The starting design was a 64-residue, three-helix minibinder lying along a helical face of its target, restriction endonuclease subunit S from Bacteroidales (possibly one domain of it). All structures and binding changes here came from computation, and none was measured at the bench.

Target: MRFPEFKGEWKKKHLSELVGDIKDRISTSSLSVDNYVSTENILQNFQGVTLATSLPHNTNVTAFRKDDILFSNIRPYLKKIWYASYDGGCSTDVFVFRNSGMCSAMFLYHLIANDKFINYVMLGTKGTKMPRGDKQQIIQYVVYLPSKLEQNKIATFLSLLDSRIEAQIKIIEKYKSLIKGIRYYILEESTHYNYLGNLCDIIKGHQVNLDNLLKHGKYGAV

Starting binder: MEKISLEEFRRIVKLYAENLPKMSEEEALERLDELAQFAVDNGLSPEEYAPVLFSESKDFFFGN

Co-folded model of the target and the binder:
């Protein structure tokens, strides 16, 4: 199903029609850990990037730009795909997909940052312990494109959801760290018992909201 | 507390995803927050529930 204001057929395309060939190079002397990307610092499961721990010295690497899509070609099942939010350099084991202008760059990201794409890449891999994708097979991946207006709406919406999920994961990790610290503190001093009780009440309040969602919002719409 | 199966959680998220085109952005985010909290309250870790949340919205738009 699709947003109700949109009609018309989605048009079949190959990835090779949507992306350009990247030949840009950049010296590592102009880079730092803030803008160098290797397979190690692209996070699994489409979760972005972290800071590089180091970068190659005295060499040239692939240059990437904001809005490029970076794909780690080592063990593609790890789902290391990143929509670049800045310019930088990346290792040769990272493929760079640059939108040719035929579709929305963010829409292209969501077409690629997808289990269907990963499964397709895995069909063409070579190697047993560290399978690598075949670029010539990868660029033949079939996609379907709606109008650019629909592409933008879908891409904006999915990106908003992805950002919210990432923010929630961070919140949950903060609560885990806080609870761990409170447990340690309680084992040392019993006078902090009331603080732990208050934190538990906050967590329980969220459960009540989900129950109301399941009863009143979702099942009513079906 | 009984842990929800990942299959049952996926079924709930599919129902959410089927209704996405009828929701405002604000509604979709509120329901997503509630799904994530529901997953936590029912014993799922971020490593278990987050892939389901990421994938089911995309499968709805791109799967068929």
């Amino acid at each position: 199903m699709r947003f109700p204001e949109f009609k018309g057929e989605w048009k079949k395309k190959h990835l090779s029609e949507l992306v350009g060939d990247i030949k840009d190079r950049i010296s590592t002397s102009s880079l730092s850990v803030d803008n160098y990307v290797s397979t190690e610092n692209i996070l699994q499961n489409f979760q972005g990037v972290t800071l590089a721990t180091s970068l190659p010295h005295n060499t040239n690497v692939t240059a990437f730009r904001k809005d490029d899509i970076l794909f780690s070609n080592i063990r593609p099942y790890l789902k290391k795909i990143w929509y670049a939010s800045y310019d930088g350099g990346c290792s040769t084991d990272v493929f760079v997909f640059r939108n040719s202008g035929m579709c929305s760059a963010m829409f292209l990201y969501h077409l690629i940052a997808n289990d269907k794409f990963i499964n397709y890449v895995m069909l063409g891999t070579k190697g047993t312990k560290m399978p690598r994708g075949d670029k010539q097979q990868i660029i033949q991946y079939v996609v379907y494109l709606p109008s650019k207006l629909e592409q933008n709406k879908i891409a904006t919406f999915l990106s908003l959801l992805d950002s919210r999920i990432e923010a929630q994961i961070k919140i949950i990790e903060k609560y885990k760290s806080l609870i761990k610290g409170i447990r340690y503190y309680i084992l040392e001093e019993s006078t902090h018992y009331n603080y732990l009780g208050n934190l538990c009440d906050i967590i329980k309040g969220h459960q009540v909201n989900l129950d109301n969602l399941l009863k009143h919002g979702k099942y009513g719409a079906v | 507390m009984e842990k929800i199966s990942l299959e049952e959680f996926r079924r709930i998220v599919k129902l959410y995803a089927e209704n996405l085109p009828k929701m405002s952005e604000e509604e979709a985010l509120e329901r997503l927050d509630e799904l994530a909290q529901f997953a936590v309250d029912n014993g799922l870790s971020p490593e278990e529930y987050a892939p389901v949340l990421f994938s089911e919205s995309k499968d709805f738009f791109f799967g068929n």

The binder's first two helices covered the target's F157, L160, L161 and R164. Its third ran from the target's I172 and I169 to a hydrophobic pocket around F107, L111 and L158. Each new design was made from the best so far, the template, and compared with it.

The D33T/V40I variant was predicted to bind far less tightly than the template. On helix 2, D33 had formed a salt bridge with the target's R164 and a hydrogen bond to Q168, while threonine only hydrogen-bonded to R164. I40 pressed more closely against the target's I172, but binder Y49 left it. The lost charge pair was a plausible cause, though neither substitution was tried alone.

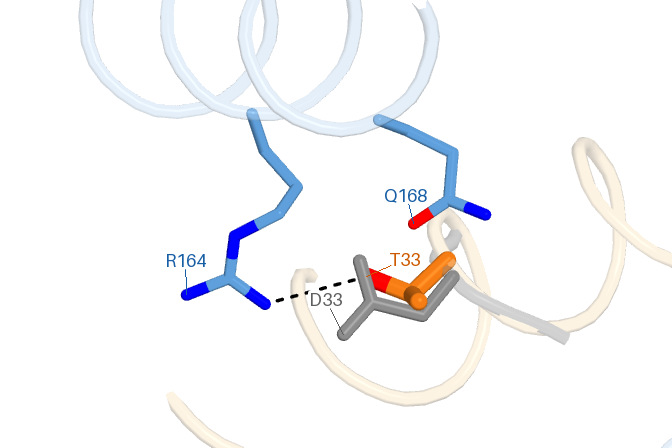
D33T beside the target's R164 and Q168, with the old side chain gray, the new one orange and target residues blue. Throughout, dashed lines are the polar contacts of just the one model drawn; the description keeps to bonds found in a majority of the models.

Next came A36V, which neither raised nor lowered the predicted affinity. Valine rested against the target's Q168, which alanine had only grazed, but binder L29 lost touch with the target's L161, so the gain may have been offset. The template was unchanged.

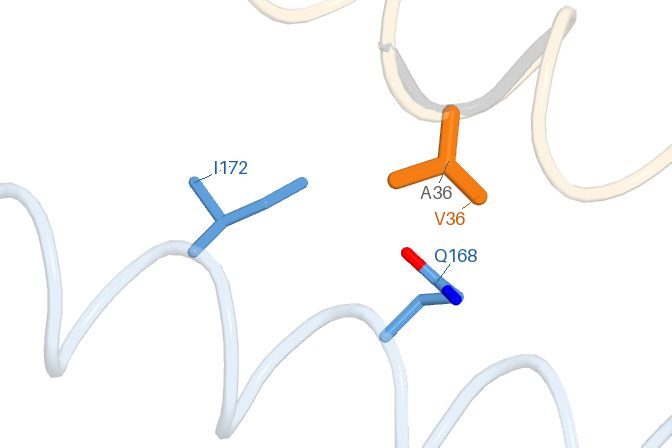
A36V with the target's Q168 and I172.

The computed consequence of L20H/E25Q/S55V was greatly weakened binding, with no reliable placement on the target. Binder L20 had lain against the target's F157 and L161, E25 against F157 and L160, and S55 just within reach of D115. A polar histidine on that greasy patch seemed a likely culprit, but there were no trustworthy new contacts to check.

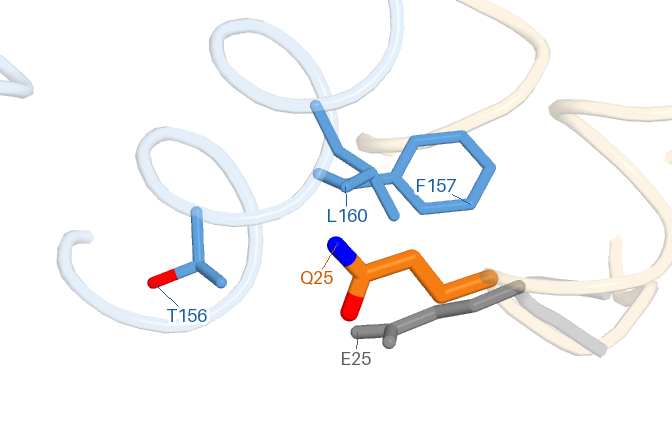
E25Q, laid onto the earlier design's pose, with the target's T156, F157 and L160.

N64Q left the modelled binder no more or less sticky. The terminal asparagine had no consistent partner, and the longer glutamine merely brushed the target's K116. It was not kept.

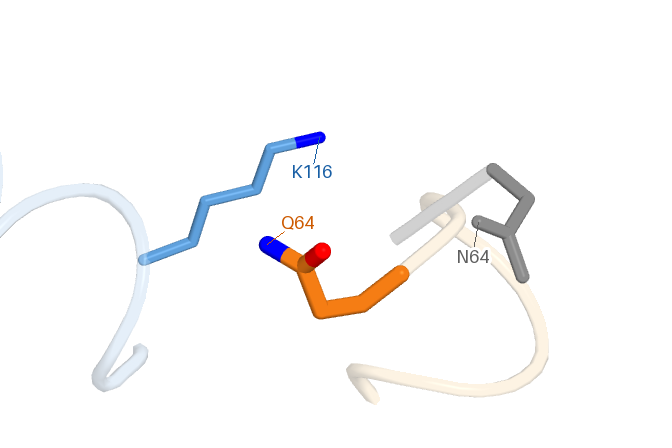
N64Q near the target's K116, with the old binder laid onto the new pose.

For F60V, the model gave improved binding. Both side chains on helix 3 touched the target's M1, but with valine the two backbones also formed a hydrogen bond. Removing the bulky ring may have let the chains approach more closely. This became the template.

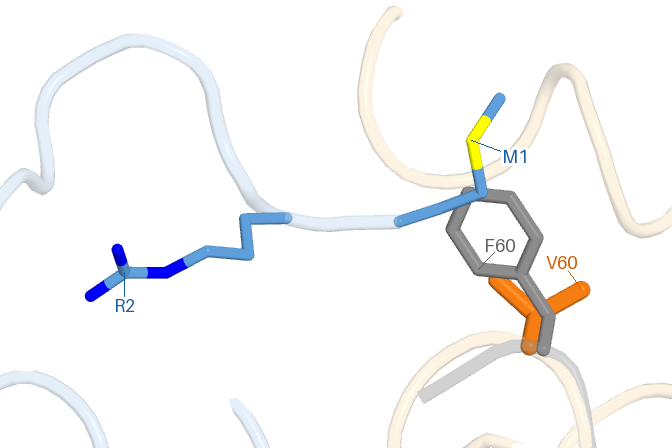
F60V with the target's M1 and R2.

The predicted effect of F54R/F62L was stronger binding. Binder F54 had sat against the target's acidic D162, and arginine turned that into a salt bridge while still touching I165. L62 stayed in the target's pocket among F107, H110, L111 and L158, giving up W10 and I154. The charge pairing was an attractive explanation, although the two effects could not be separated. Both substitutions were carried forward.

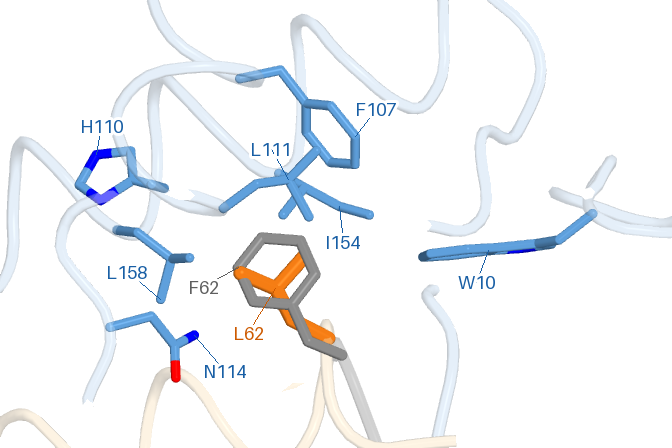
F62L among the target's W10, F107, H110, L111, N114, I154 and L158.

The L20I/Y49R/V60T variant was expected to bind much less tightly than the template. I20 kept the target's F157 and added F3, and T60 preserved the contacts with M1. R49, however, lost tyrosine's hold on the target's I169 and hardly reached I172, while binder V40 also came away from I172. Putting a charge beside those isoleucines may have loosened that end of the interface.

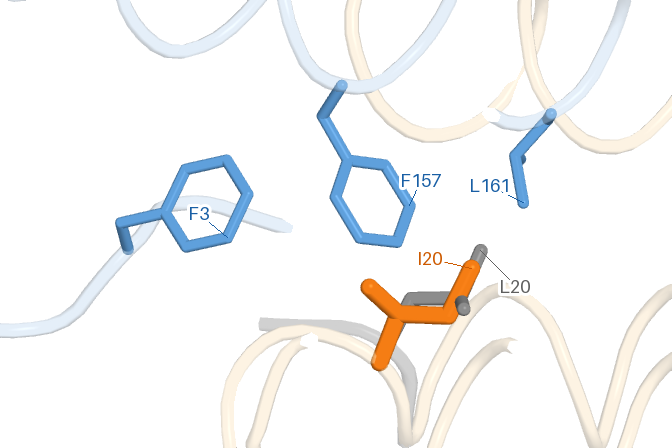
L20I with the target's F3, F157 and L161.

With P46N, the computed affinity was about level with the template's. Asparagine on helix 3 kept proline's contact with the target's I169 and added hydrogen bonds to its backbone and to E173. Such bonds often just replace ones to water, which might explain the lack of benefit. Proline stayed.

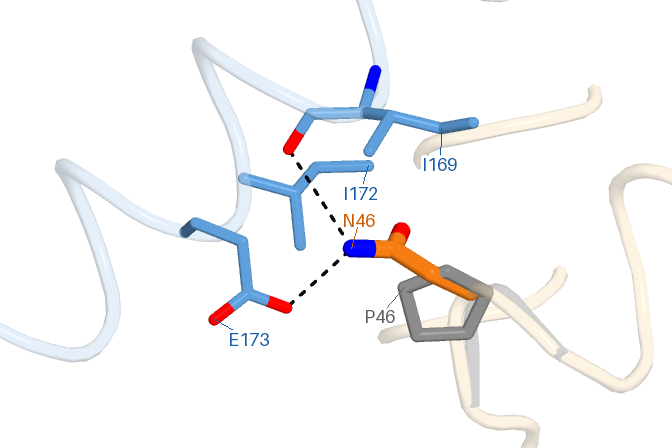
P46N with the target's I169, I172 and E173, the old binder laid onto the new pose.

A36V/K58Q/F61M resulted in strengthened binding, as modelled. K58 had leaned on the target's H110 and L158 and hydrogen-bonded to the A113 backbone. Glutamine, which can both donate and accept, kept the A113 bond and added others to H110 and N114. M61 retained the target's F3, I154 and F157 and also reached L158, while V36 touched Q168 as alanine had.

Since A36V had been neutral in an earlier background, the helix 3 pair probably mattered more. Binder V60 lost its backbone bond to the target's M1, so that bond was evidently not essential. All three substitutions entered the template.

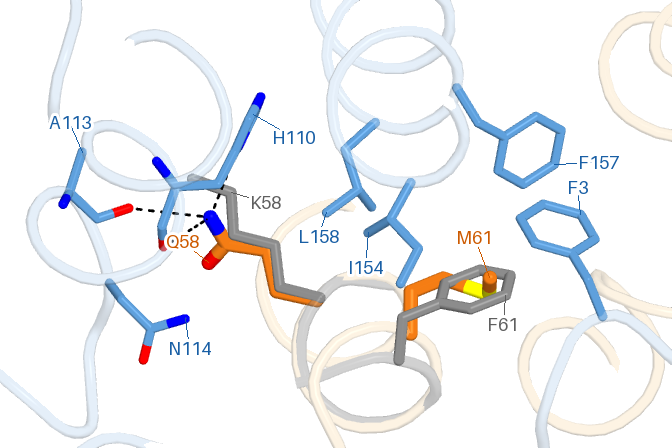
F61M and K58Q with the target's F3, H110, A113, N114, I154, F157 and L158, the old binder laid onto the new pose.

R31D/S57W made the binder less sticky in the prediction. Position 31 had no steady partner before or after. Tryptophan lay against the target's L161 and I165, where serine had only skimmed L158 and L161, but binder L20 lost L161. The large ring may have crowded an occupied surface, or the charge reversal may have disturbed the binder itself.

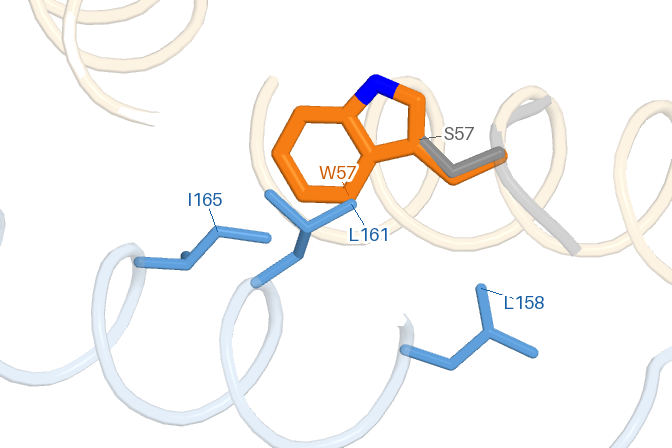
S57W with the target's L158, L161 and I165.

The model returned essentially unaltered binding for L32M/F38L/N64Q. M32 kept leucine's contacts with the target's L161 and I165 but not R164, and position 38 stayed clear of the target. Q64 moved from the target's K116 to L111, V143 and Y144, hydrogen-bonding to the Y144 backbone. Methionine thus seemed an acceptable stand-in for leucine, but the template stood.

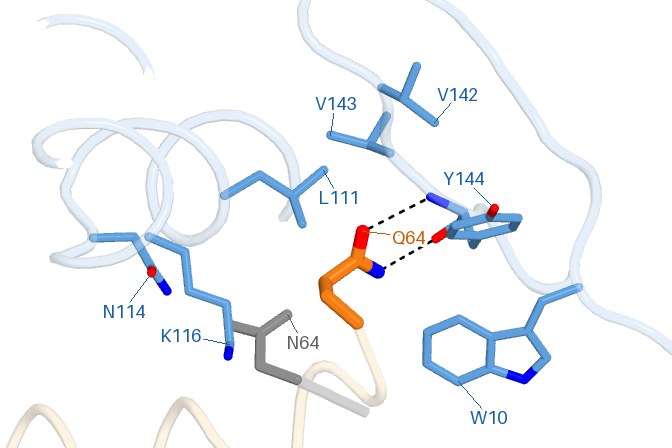
N64Q with the target's W10, L111, N114, K116 and V142 to Y144.

R31H/L32K was expected to make binding far weaker. Position 31 again had no stable contact. L32 had nestled among the target's L161, R164 and I165, and lysine kept only L161. A positive charge on a hydrophobic patch, next to an arginine, was the most natural explanation.

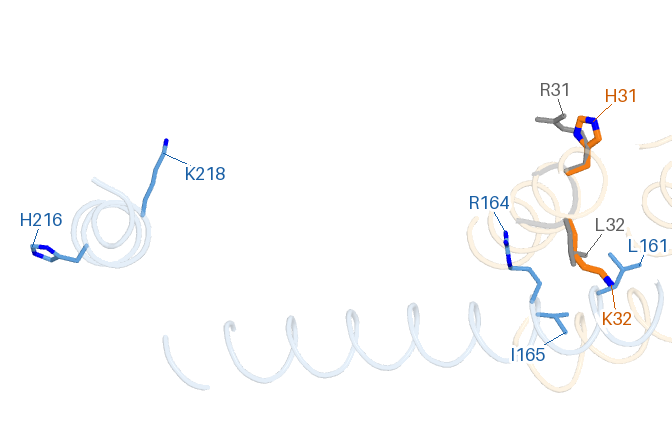
L32K and R31H with the target's L161, R164, I165, H216 and K218.

The Y16F/Q37I/S55K variant was predicted to bind about as well as the template. F16 lost tyrosine's faint contact with the target's L161. I37 met the target's V208 instead of skimming I172, L210 and L214, and K55 settled against D115. These looked like trades at the rim of the interface, and none was kept.

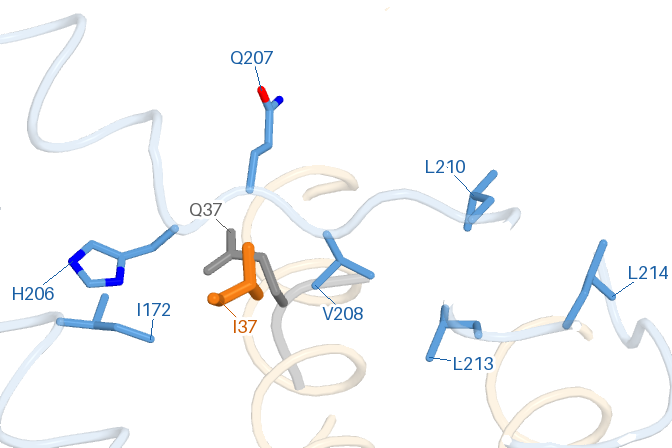
Q37I with the target's I172, H206 to V208, L210, L213 and L214.

Then came L29M/L32R/M61E, which sharply lowered the modelled affinity. M29 kept the target's L160 and R164 and added L161, R32 lost R164, and E61 lost I154 while remaining against F3, F157 and L158. Most contacts survived, but two hydrophobic side chains had become charged ones in greasy surroundings. Stripping water from those charges was probably costly.

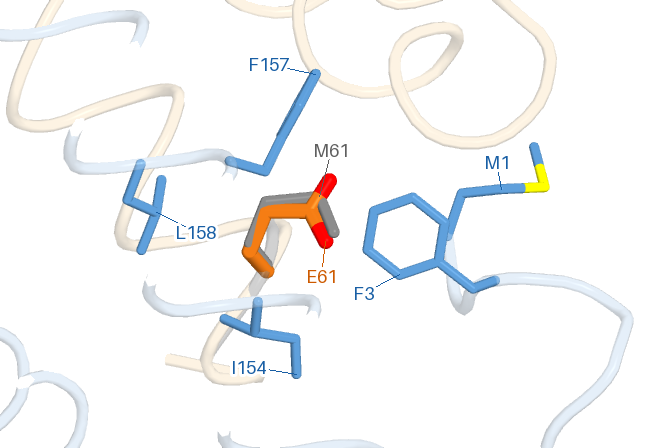
M61E with the target's M1, F3, I154, F157 and L158.

The predicted consequence of R31L/E34Q/R54F was weakened binding. R54 had formed a salt bridge with the target's D162 and a hydrogen bond to the A113 backbone, and phenylalanine lost both, simply resting on H110 and D162. The pose shifted, with the formerly unengaged L31 grazing the target's N209 and Q34 reaching H206, N209 and L210. Binder L62 also lost the target's L158. The result fitted a useful role for R54 without isolating it.

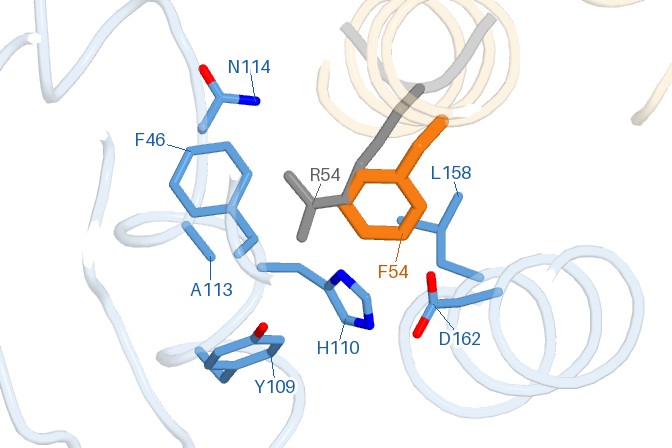
R54F with the target's F46, Y109, H110, A113, N114, L158 and D162.

E18K rendered the binder neither stickier nor less sticky in the model. Either side chain on helix 1 only just reached the target's M1, so the sign of the charge apparently mattered little there. The template stayed as it was.

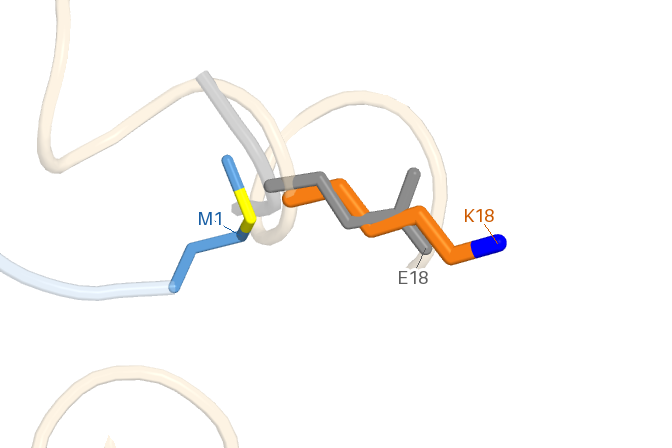
E18K near the target's M1.

For Q37E, the model again gave unaltered binding. Glutamate swapped faint contacts with the target's I172, L210 and L214 for equally faint ones with K218 and Y219. It formed no salt bridge with the lysine and was not kept.

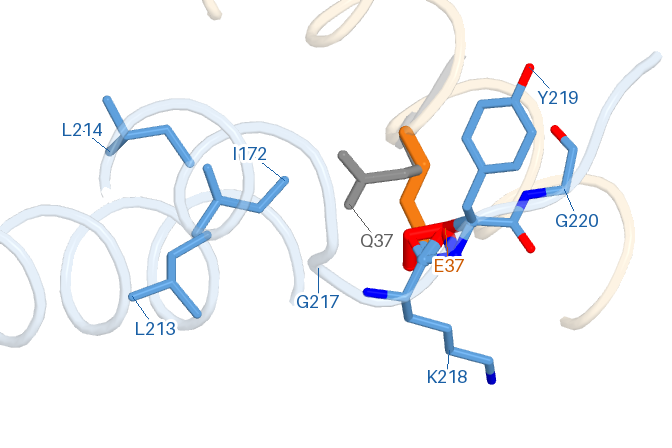
Q37E with the target's I172, L213, L214 and G217 to G220.

The computed effect of A28F/P46R was weaker binding. A28 had touched the target's F157, and phenylalanine spread onto L160 and L161 too, while R46 kept proline's contact with I169. The pose shifted, pulling binder L20 off the target's F157 and L161, and binder L29 off L160. The ring may have displaced its neighbors, though a contribution from R46 could not be excluded.

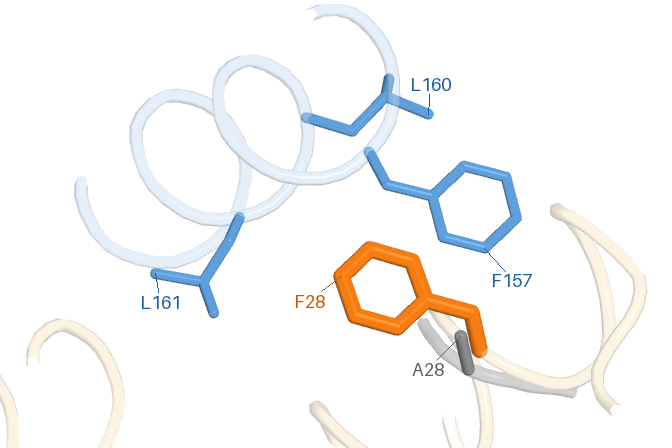
A28F with the target's F157, L160 and L161.

The best design overall was therefore A36V/F54R/K58Q/F60V/F61M/F62L, which had a confidently modelled interface and was predicted to bind far better than the start.

Final binder: MEKISLEEFRRIVKLYAENLPKMSEEEALERLDELVQFAVDNGLSPEEYAPVLRSESQDVMLGN

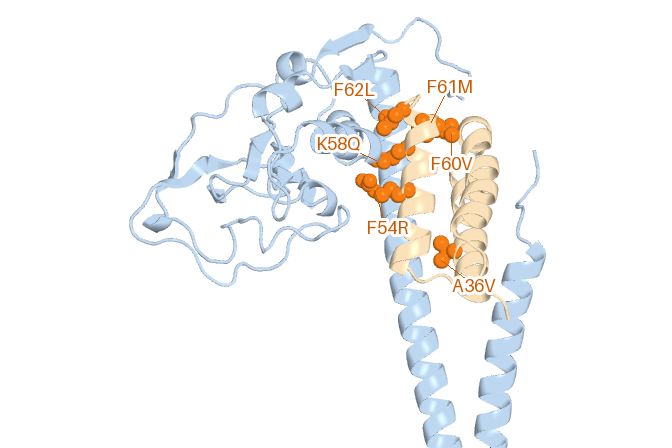
The final complex, with the target pale blue, the binder pale orange and the side chains that differ from the start as orange spheres.

Taken together, the predictions favored covering the target's hydrophobic stripe of F157, L160, L161 and I165 with modest nonpolar side chains: binder L20, A28, L29, L32 and L53. Binder V40, P46 and Y49 extended that cover to the target's I169 and I172. At the other end, they favored valine at 60 beside the target's M1, and the best design filled the surface around F3, F107, L111 and L158 with M61 and L62 in place of aromatic rings.

Polar groups were favored where they had specific partners: binder D33 with the target's R164, R54 with D162, and Q58 with H110, A113 and N114. Rim positions 18, 37 and 64 made little predicted difference. The things to avoid were charges at 32, 49 or 61, bulky rings at 28 or 57, replacing L20, and giving up either salt bridge, though each of those warnings came from designs with several substitutions.